Interviewer: How does a binder cover a site that mixes charged side chains, exposed hydrophobic ones and backbone groups available for hydrogen bonding? That is the problem posed by this DUF3024 domain-containing protein from Quatrionicoccus australiensis.

The target: MTLPVLIRHLAQTKIEAYCNQRLPAHLPEQVRIDIEIDGDAVTLVESRPHFQHPERWSRLPVARFCFNPASNTWTLFRPHFGPHETWLPYPAKPERDLEKLISLLDTDQTGAFWG

The starting nanobody: QVQLQESGGGLVQAGGSLRLSCAASGSTSSINGMGWYRQAPGKEREFVAGIKRDGTTYYADSVKGRFTISRDNAKNTVYLQMNSLKPEDTAVYYCAVDVDPYAIVRVYYAQVYNYWGQGTQVTVSS

Here is the predicted structure of the unmutated complex.
């Protein structure tokens, strides 16, 4: 299922604003936070040059927001720290207001997102 | 360049304790974070505990409440106090440091660590 156009645009705008706040402007070419939209999911991925092969970029999953159009809510997912990129539900209720979930991502009480 | 030396491993009975040490030498002023990983036979290397420059500590769920990471900045040494040890904790324990010039330290991702120690064996008998 794909995100409705207005929901996608709103999510992208709010999440981009957050990412720009988080990453110091003077370092954008050395560490990036990319926003990937696929189906009903918006995924944040940190990229940085690989230590041993700086021509390659390491991919470090940060967070995933999934939209449920039936309930008009967002659900937050955290990375599973294994060899494959998989996602686990973050222990928080679904929210209509995406900014509540962005606040949980920023607070990062467990360290699962930025730790 | 940073060199790491782990110590404190050994054989201990279940329920016992060990204290691992990791001494860093070389260009230590650039260390942004330090972590402990472990690898059991036939398994992948897994995160155990990490500590950032600001002192914030992080733990894998499997060790939370039993292990404590701490740092002595004067000695450039990080410690892992391991209490209530179980046979499942048997592994080679590795120390690792992040010296990247980037602002964001991600202690859970092994690929961000630039230097690794050679490992110290911890064996917990039943």
């Amino acid at each position: 299922m794909t995100l409705p156009v207005l929901i996608r645009h709103l999510a992208q705008t709010k999440i981009e604003a957050y990412c720009n706040q988080r990453l110091p402007a003077h370092l954008p070419e050395q560490v990036r936070i990319d926003i990937e939209i696929d189906g009903d999911a918006v995924t944040l991925v940190e990229s940085r040059p690989h230590f041993q092969h700086p021509e390659r970029w390491s991919r470090l999953p940060v967070a995933r927001f999934c939209f449920n159009p039936a309930s008009n809510t967002w659900t937050l997912f955290r990375p599973h720290f294994g060899p494959h990129e998989t996602w686990l539900p973050y222990p928080a209720k679904p929210e209509r207001d995406l900014e509540k979930l962005i606040s949980l991502l920023d607070t990062d009480q467990t360290g699962a997102f930025w730790g | 360049q940073v060199q790491l030396q782990e110590s404190g491993g050994g054989l201990v009975q279940a329920g016992g304790s060990l204290r691992l040490s990791c001494a860093a030498s070389g260009s230590t002023s650039s260390i942004n974070g330090m972590g402990w990983y472990r690898q059991a036979p036939g398994k992948e290397r897994e995160f155990v505990a990490g500590i950032k420059r600001d002192g914030t500590t992080y733990y894998a769920d499997s060790v939370k409440g039993r292990f404590t990471i701490s740092r002595d900045n004067a000695k450039n040494t990080v410690y892992l106090q391991m209490n209530s040890l179980k046979p499942e904790d048997t592994a080679v324990y590795y120390c690792a440091v992040d010296v990247d010039p980037y602002a964001i330290v991600r202690v859970y991702y092994a690929q961000v660590y630039n230097y690794w120690g050679q490992g110290t064996q911890v064996t917990v008998s039943s």

Designer: Here it relies mostly on its CDR3 loop, with help from CDR2. All structures and binding effects are computed, not measured, and may be mistaken. Numbering is sequential along each chain rather than by an antibody scheme.

Interviewer: The first candidate combines Val105Gln, Tyr108Glu and Tyr109Ile. Binder Val105 only grazes the target, Tyr108 meets target Phe81 and Gly115, and Tyr109 meets target Leu60, Pro61 and Phe81. Does this improve or spoil predicted binding?

Designer: It is predicted to spoil it badly, and no reliable pose emerges. Removing two rings beside target Phe81 may be responsible, but the mutations cannot be separated.

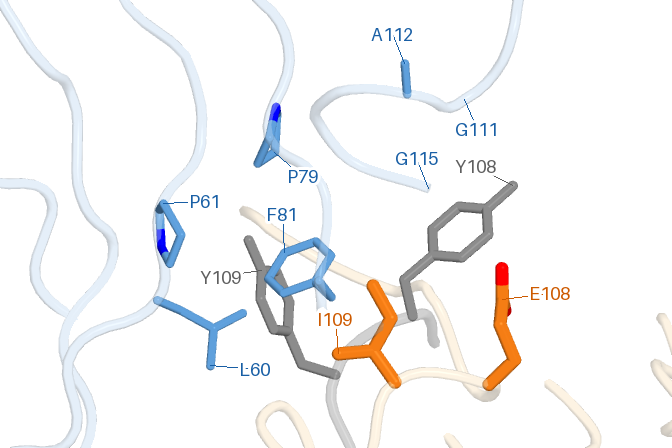
Tyr109Ile and Tyr108Glu near target Leu60, Pro61, Phe81 and Gly115, with old side chains gray, new ones orange and target residues blue. Each close-up shows one of several predicted models, with close polar atoms joined by dashes; only those that persist from model to model count as bonds in the text.

Interviewer: Take Tyr58Phe, Asp98Ser and Gln111Glu. Binder Tyr58 rests on target Gly111 and Gly115, binder Asp98 has no lasting contact, and binder Gln111 touches target Leu60 and the Arg59 backbone. Is stronger binding predicted?

Designer: Yes, and this becomes the running best. The pose shifts, and binder Glu111 lies against target Arg48, His50, Phe51 and Leu60, hydrogen-bonding to target Ser58. An acid plausibly suits the arginine's neighborhood, although no single mutation can take the credit.

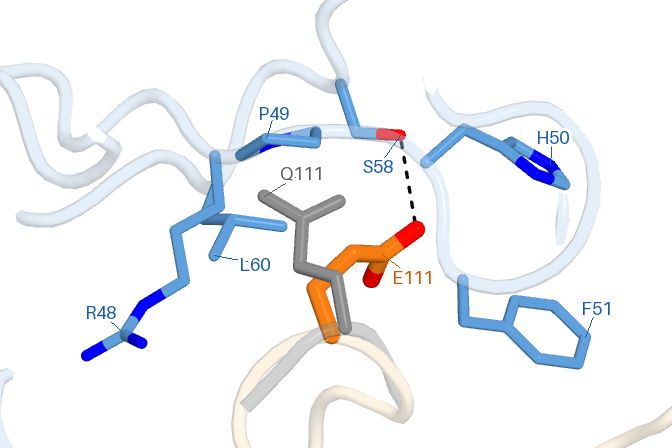
Gln111Glu among target Arg48, His50, Phe51, Ser58 and Leu60, with the old binder laid onto the new pose.

Interviewer: What would you expect from Ile104Val, Arg106Thr and Tyr108His? Binder Ile104 touches target Trp114, and binder Tyr108 target Phe81. Binder Arg106 forms a salt bridge with target Glu46 and hydrogen bonds to the target backbone at Leu60, Pro61 and Phe113.

Designer: Binding is predicted to weaken. Binder Val104 adds contacts and His108 keeps its partner, but Thr106 retains only target Trp114. Losing the arginine's polar network is the likeliest cost.

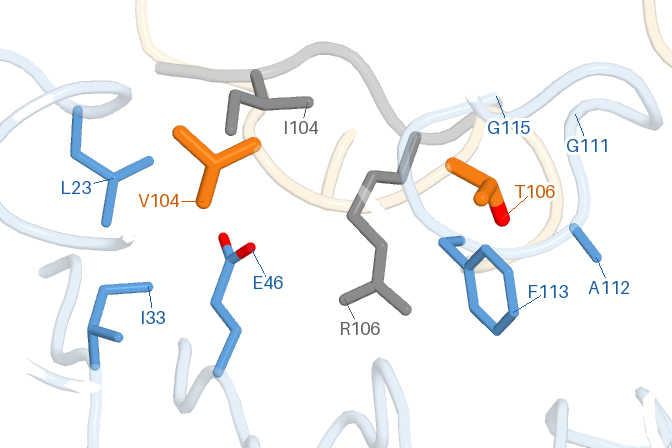
Arg106Thr and Ile104Val near target Leu23, Glu46 and Phe113.

Interviewer: Does Tyr108Arg alone, replacing the ring against target Phe81, help or hurt?

Designer: It improves predicted binding and is carried forward. The arginine touches target Phe81 and Gly115, and binder Ile104 regains a backbone hydrogen bond to target Arg48. A cation beside an aromatic ring may be the attraction.

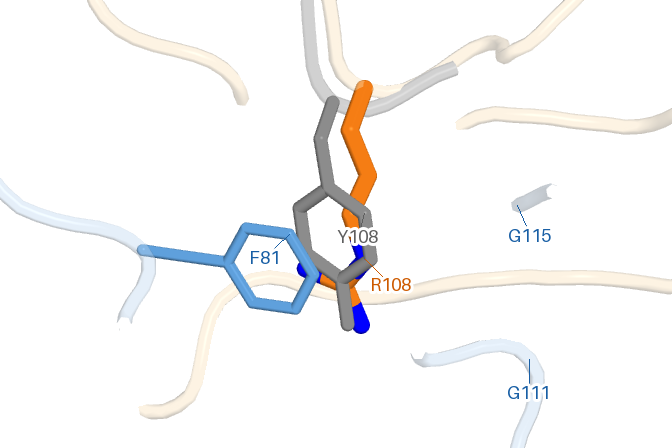
Tyr108Arg beside target Phe81, Gly111 and Gly115.

Interviewer: Binder Ala110 sits against target Phe51. Is Ala110Trp predicted to bind more strongly?

Designer: No, far more weakly in the prediction. Tryptophan finds no stable partner, and binder Glu111 loses target His50 and Phe51. The ring is probably too bulky.

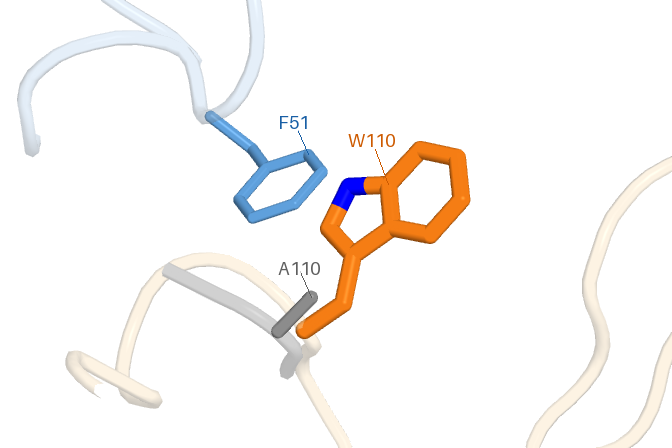
Ala110Trp beside target Phe51.

Interviewer: What should the more modest Ala110Leu do at that same contact?

Designer: It is also expected to weaken binding greatly. Leucine makes no lasting contact, and binder Arg106 loses its hold on target Leu60. Both replacements suggest that this position needs a small side chain.

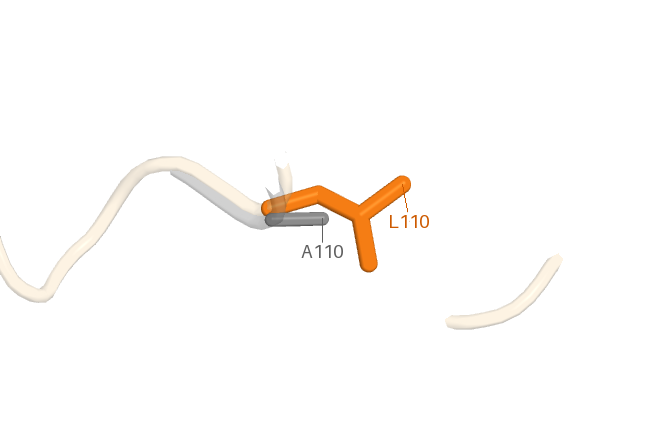
Ala110Leu, with the old binder laid onto the new pose and no target residue close enough to draw.

Interviewer: Binder Lys52 hydrogen-bonds to the backbone of target Trp114, and binder Phe58 covers target Gly111 and Gly115. Do Lys52Arg and Phe58Leu improve things or spoil them?

Designer: They spoil predicted binding severely. Both new residues keep those partners, so the local contacts do not explain it. The pose does shift, and binder Arg106 loses target Val62 and its hydrogen bond to target Leu60, which may contribute.

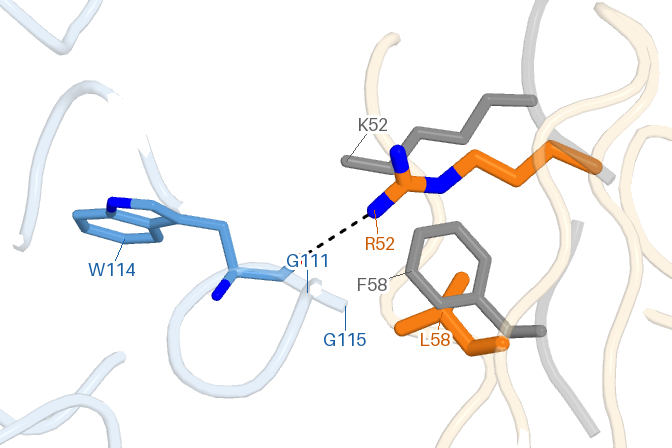
Phe58Leu and Lys52Arg near target Gly111, Trp114 and Gly115.

Interviewer: Phe58Asn and Glu111Gly replace that same ring on the glycines and the acid bonded to target Ser58. Is this candidate predicted to bind more strongly?

Designer: No, its modelled binding is much weaker. Both replacements merely brush the target, the pose moves, and binder Lys52 and Ile104 lose their hydrogen bonds. Stripping contact surface from two places is the likely cause.

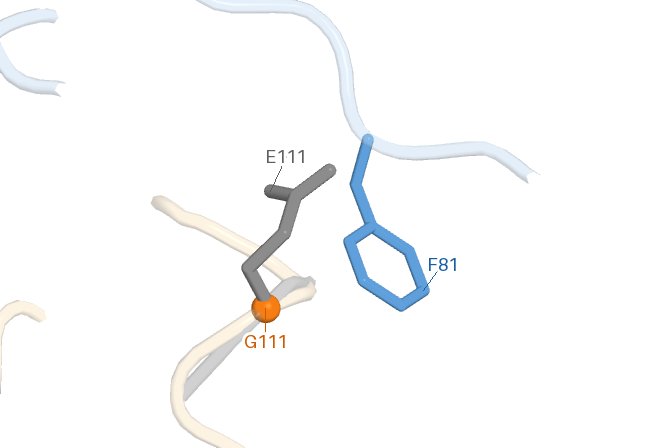
Glu111Gly near target Phe81, with the old binder laid onto the new pose.

Interviewer: What do you expect from Phe58Ser with Asp100Tyr? The ring covers the target glycines, and binder Asp100 forms a salt bridge with target Arg48.

Designer: Stronger predicted binding, making this the running best. Binder Ser58 has no steady partner, but Tyr100 lies against target Pro28, Gln30 and Arg48, hydrogen-bonding to the glutamine. Binder Pro101 and Ala103 also gain contacts. The broader fit may outweigh the lost salt bridge, though neither mutation is isolated.

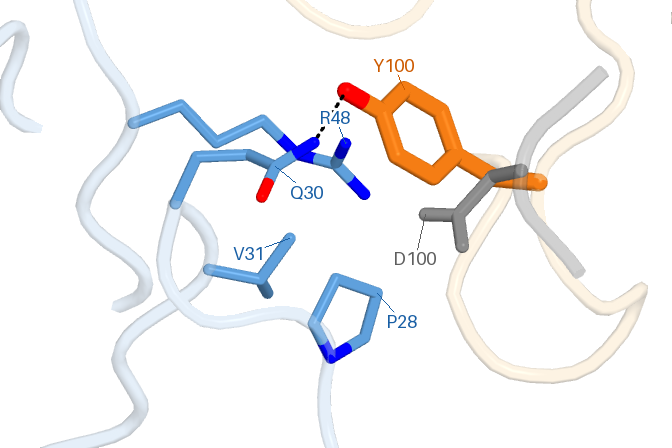
Asp100Tyr among target Pro28, Gln30, Val31 and Arg48.

Interviewer: Next come Tyr100Arg, Arg108Val and Ala110Ser. The tyrosine holds the patch just described, the arginine touches target Phe81, and the alanine target Phe51. Better or worse?

Designer: Predicted binding is far worse, with no trustworthy pose. An arginine near target Arg48 could be repelled, but either other mutation might matter too.

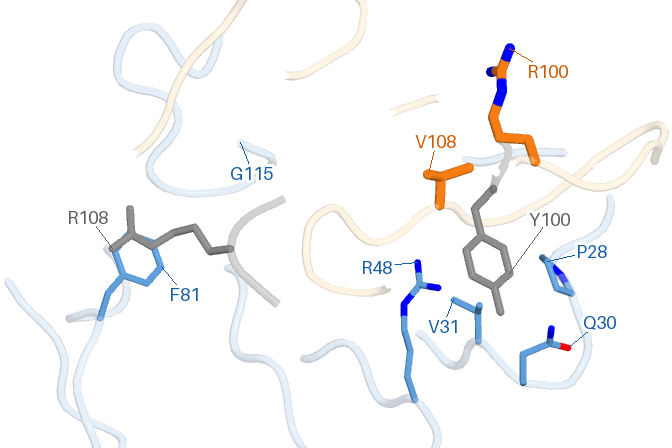
Tyr100Arg and Arg108Val near target Pro28, Arg48 and Phe81, with the variant laid onto the earlier pose.

Interviewer: Binder Ser58 has no lasting contact. Is Ser58Tyr predicted to bind more tightly?

Designer: Yes, it appears to, and it is kept. The restored tyrosine covers target Gly111 and Gly115, and binder Arg108 gains a backbone-to-backbone hydrogen bond with the latter. Glycines leave the backbone exposed, which probably suits a flat ring.

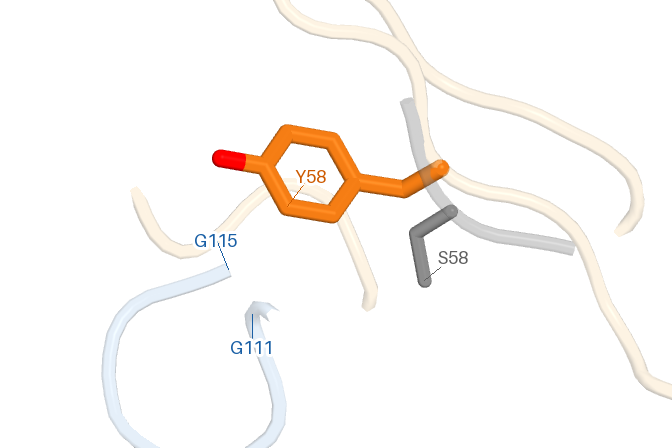
Ser58Tyr beside target Gly111 and Gly115.

Interviewer: Binder Ile104 now nestles against target Leu27, Pro28 and Val31, while binder Tyr109 spans target Leu60 and Phe81. What would Ile104Val with Tyr109Glu do?

Designer: They are expected to weaken binding greatly. Valine keeps only the backbone hydrogen bond to target Arg48, and glutamate touches only target Leu60. Both give up hydrophobic contact, so either could be responsible.

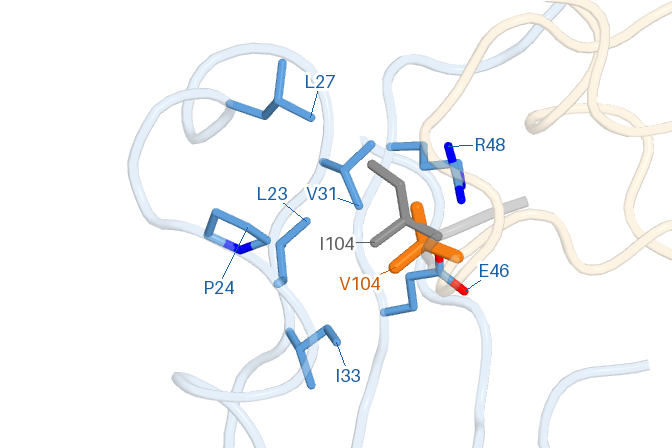
Ile104Val near target Leu23, Leu27, Val31 and Arg48.

Interviewer: Does Lys52Tyr, at the hydrogen bond to the backbone of target Trp114, improve or impair modelled binding?

Designer: It is predicted to impair it. Tyrosine bonds to the same backbone, but binder Arg106 loses target Val62, and binder Arg108 trades its hydrogen bond with target Gly115 for one with target Gly111. The ring may unsettle its neighbors.

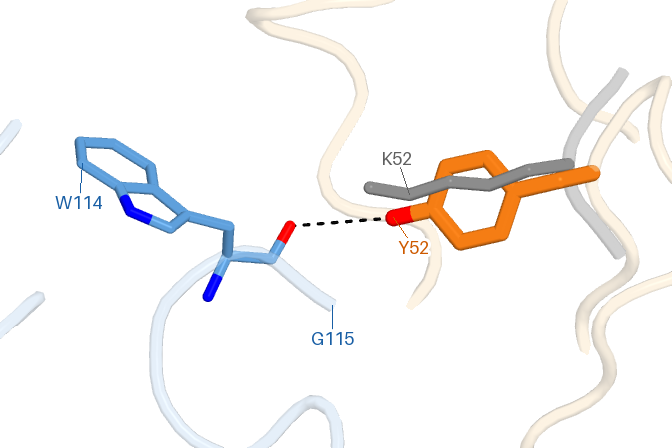
Lys52Tyr beside target Trp114 and Gly115.

Interviewer: Consider Arg106Thr, Arg108Val and Glu111Leu, where the old residues engage target Glu46, Phe81 and Ser58 respectively, among others. Is this candidate expected to bind more strongly?

Designer: No, it is predicted to bind far more weakly, and it settles into no dependable pose. Removing a salt bridge and several side-chain hydrogen bonds together is a plausible reason.

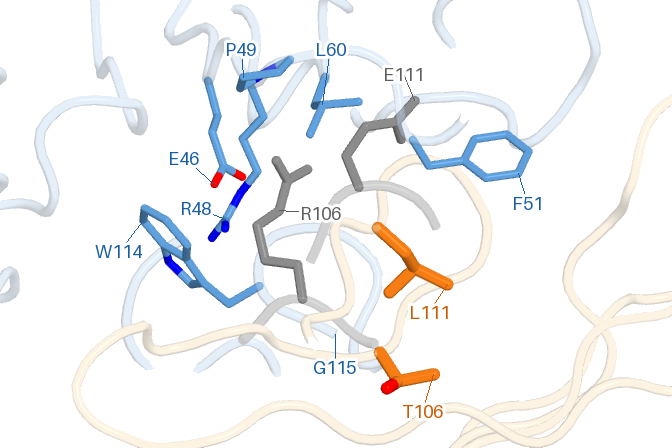
Arg106Thr and Glu111Leu near target Glu46, Arg48, Phe51 and Trp114, with the variant laid onto the earlier pose.

Interviewer: Binder Pro101 rests on target Pro24. What, if anything, should Pro101Lys do?

Designer: Weaken predicted binding sharply. The lysine makes a backbone hydrogen bond to target Glu29, but binder Tyr100 loses target Pro28, and binder Ala103 loses target Arg22. Proline's rigidity may hold the loop in shape.

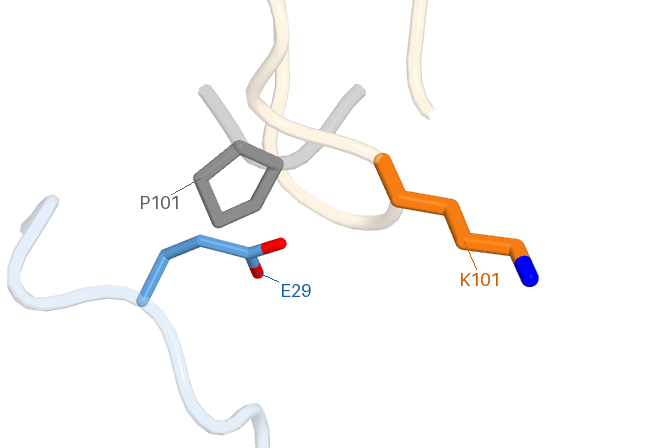
Pro101Lys near target Glu29, with the old binder laid onto the new pose.

Interviewer: Do Tyr58Val, Ala103Leu and Ile104Phe help or harm? The tyrosine covers the target glycines, the alanine's backbone bonds to target Arg22, and the isoleucine meets target Leu27, Pro28 and Val31.

Designer: They do great harm to computed binding. Phenylalanine keeps the isoleucine's partners, but leucine loses the hydrogen bond and valine loses target Gly111. Those losses, or crowding in the loop, could explain it.

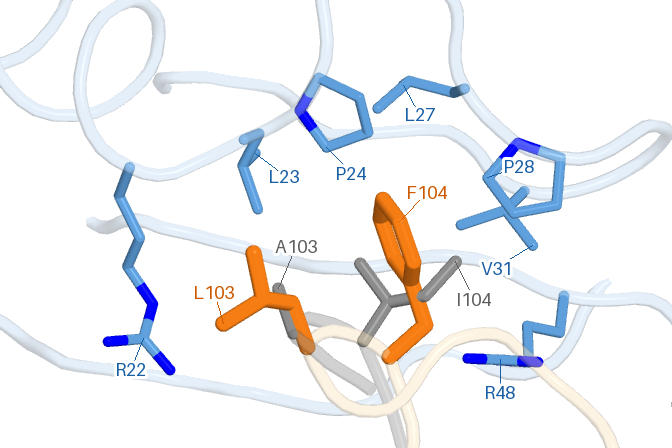
Ile104Phe and Ala103Leu near target Arg22, Pro24, Leu27 and Val31.

Interviewer: Tyr109Ser changes only the ring spanning target Leu60 and Phe81. Is stronger binding predicted?

Designer: No, predicted binding is much weaker. Serine touches only target Leu60, the pose shifts, and binder Lys52 loses its hydrogen bond. A large aromatic seems necessary to bridge the two, consistent with the isoleucine and glutamate candidates.

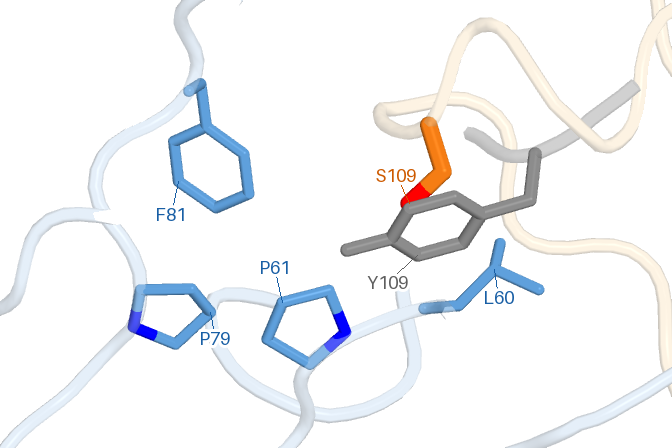
Tyr109Ser near target Leu60, Pro61, Pro79 and Phe81.

Interviewer: Which candidate is best overall?

Designer: The one that restores binder Tyr58. It differs from the start by Asp98Ser, Asp100Tyr, Tyr108Arg and Gln111Glu, and is predicted to bind far better, with a confidently modelled interface.

Its sequence: QVQLQESGGGLVQAGGSLRLSCAASGSTSSINGMGWYRQAPGKEREFVAGIKRDGTTYYADSVKGRFTISRDNAKNTVYLQMNSLKPEDTAVYYCAVSVYPYAIVRVRYAEVYNYWGQGTQVTVSS

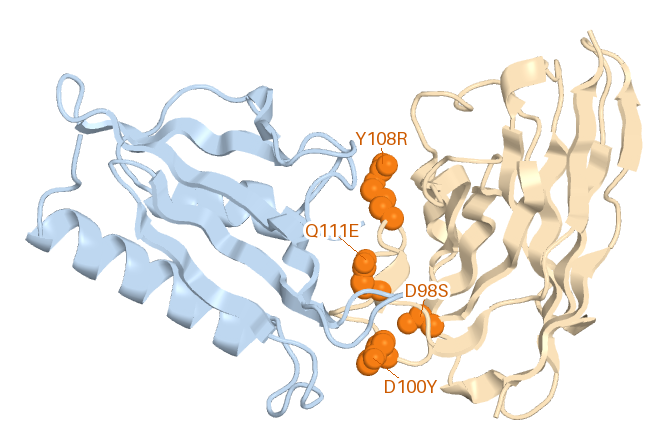
The whole final complex, with the target pale blue, the binder pale orange and side chains that differ from the start as orange spheres.

Interviewer: So what does this target want from a binder?

Designer: The predictions favor polar anchors surrounded by well-fitted hydrophobic contacts. Binder Arg106 pairs with target Glu46 and nearby backbone, binder Glu111 sits between target Arg48 and Ser58, and binder Lys52 bonds to the backbone of target Trp114. The support for the first two comes only from combined mutations.

They also favor aromatic rings at binder position 58 over the target glycines, at 100 against target Pro28 and Arg48, and at 109 across target Leu60 and Phe81. Arginine is preferred to tyrosine at binder position 108, and binder Ile104 fits the patch around target Leu27 and Val31.

On the binder, they argue against enlarging Ala110, shrinking Tyr109, exchanging rigid Pro101 for lysine or putting a ring at position 52. Keeping a residue's own contact is not enough if the mutation disturbs the contacts around it.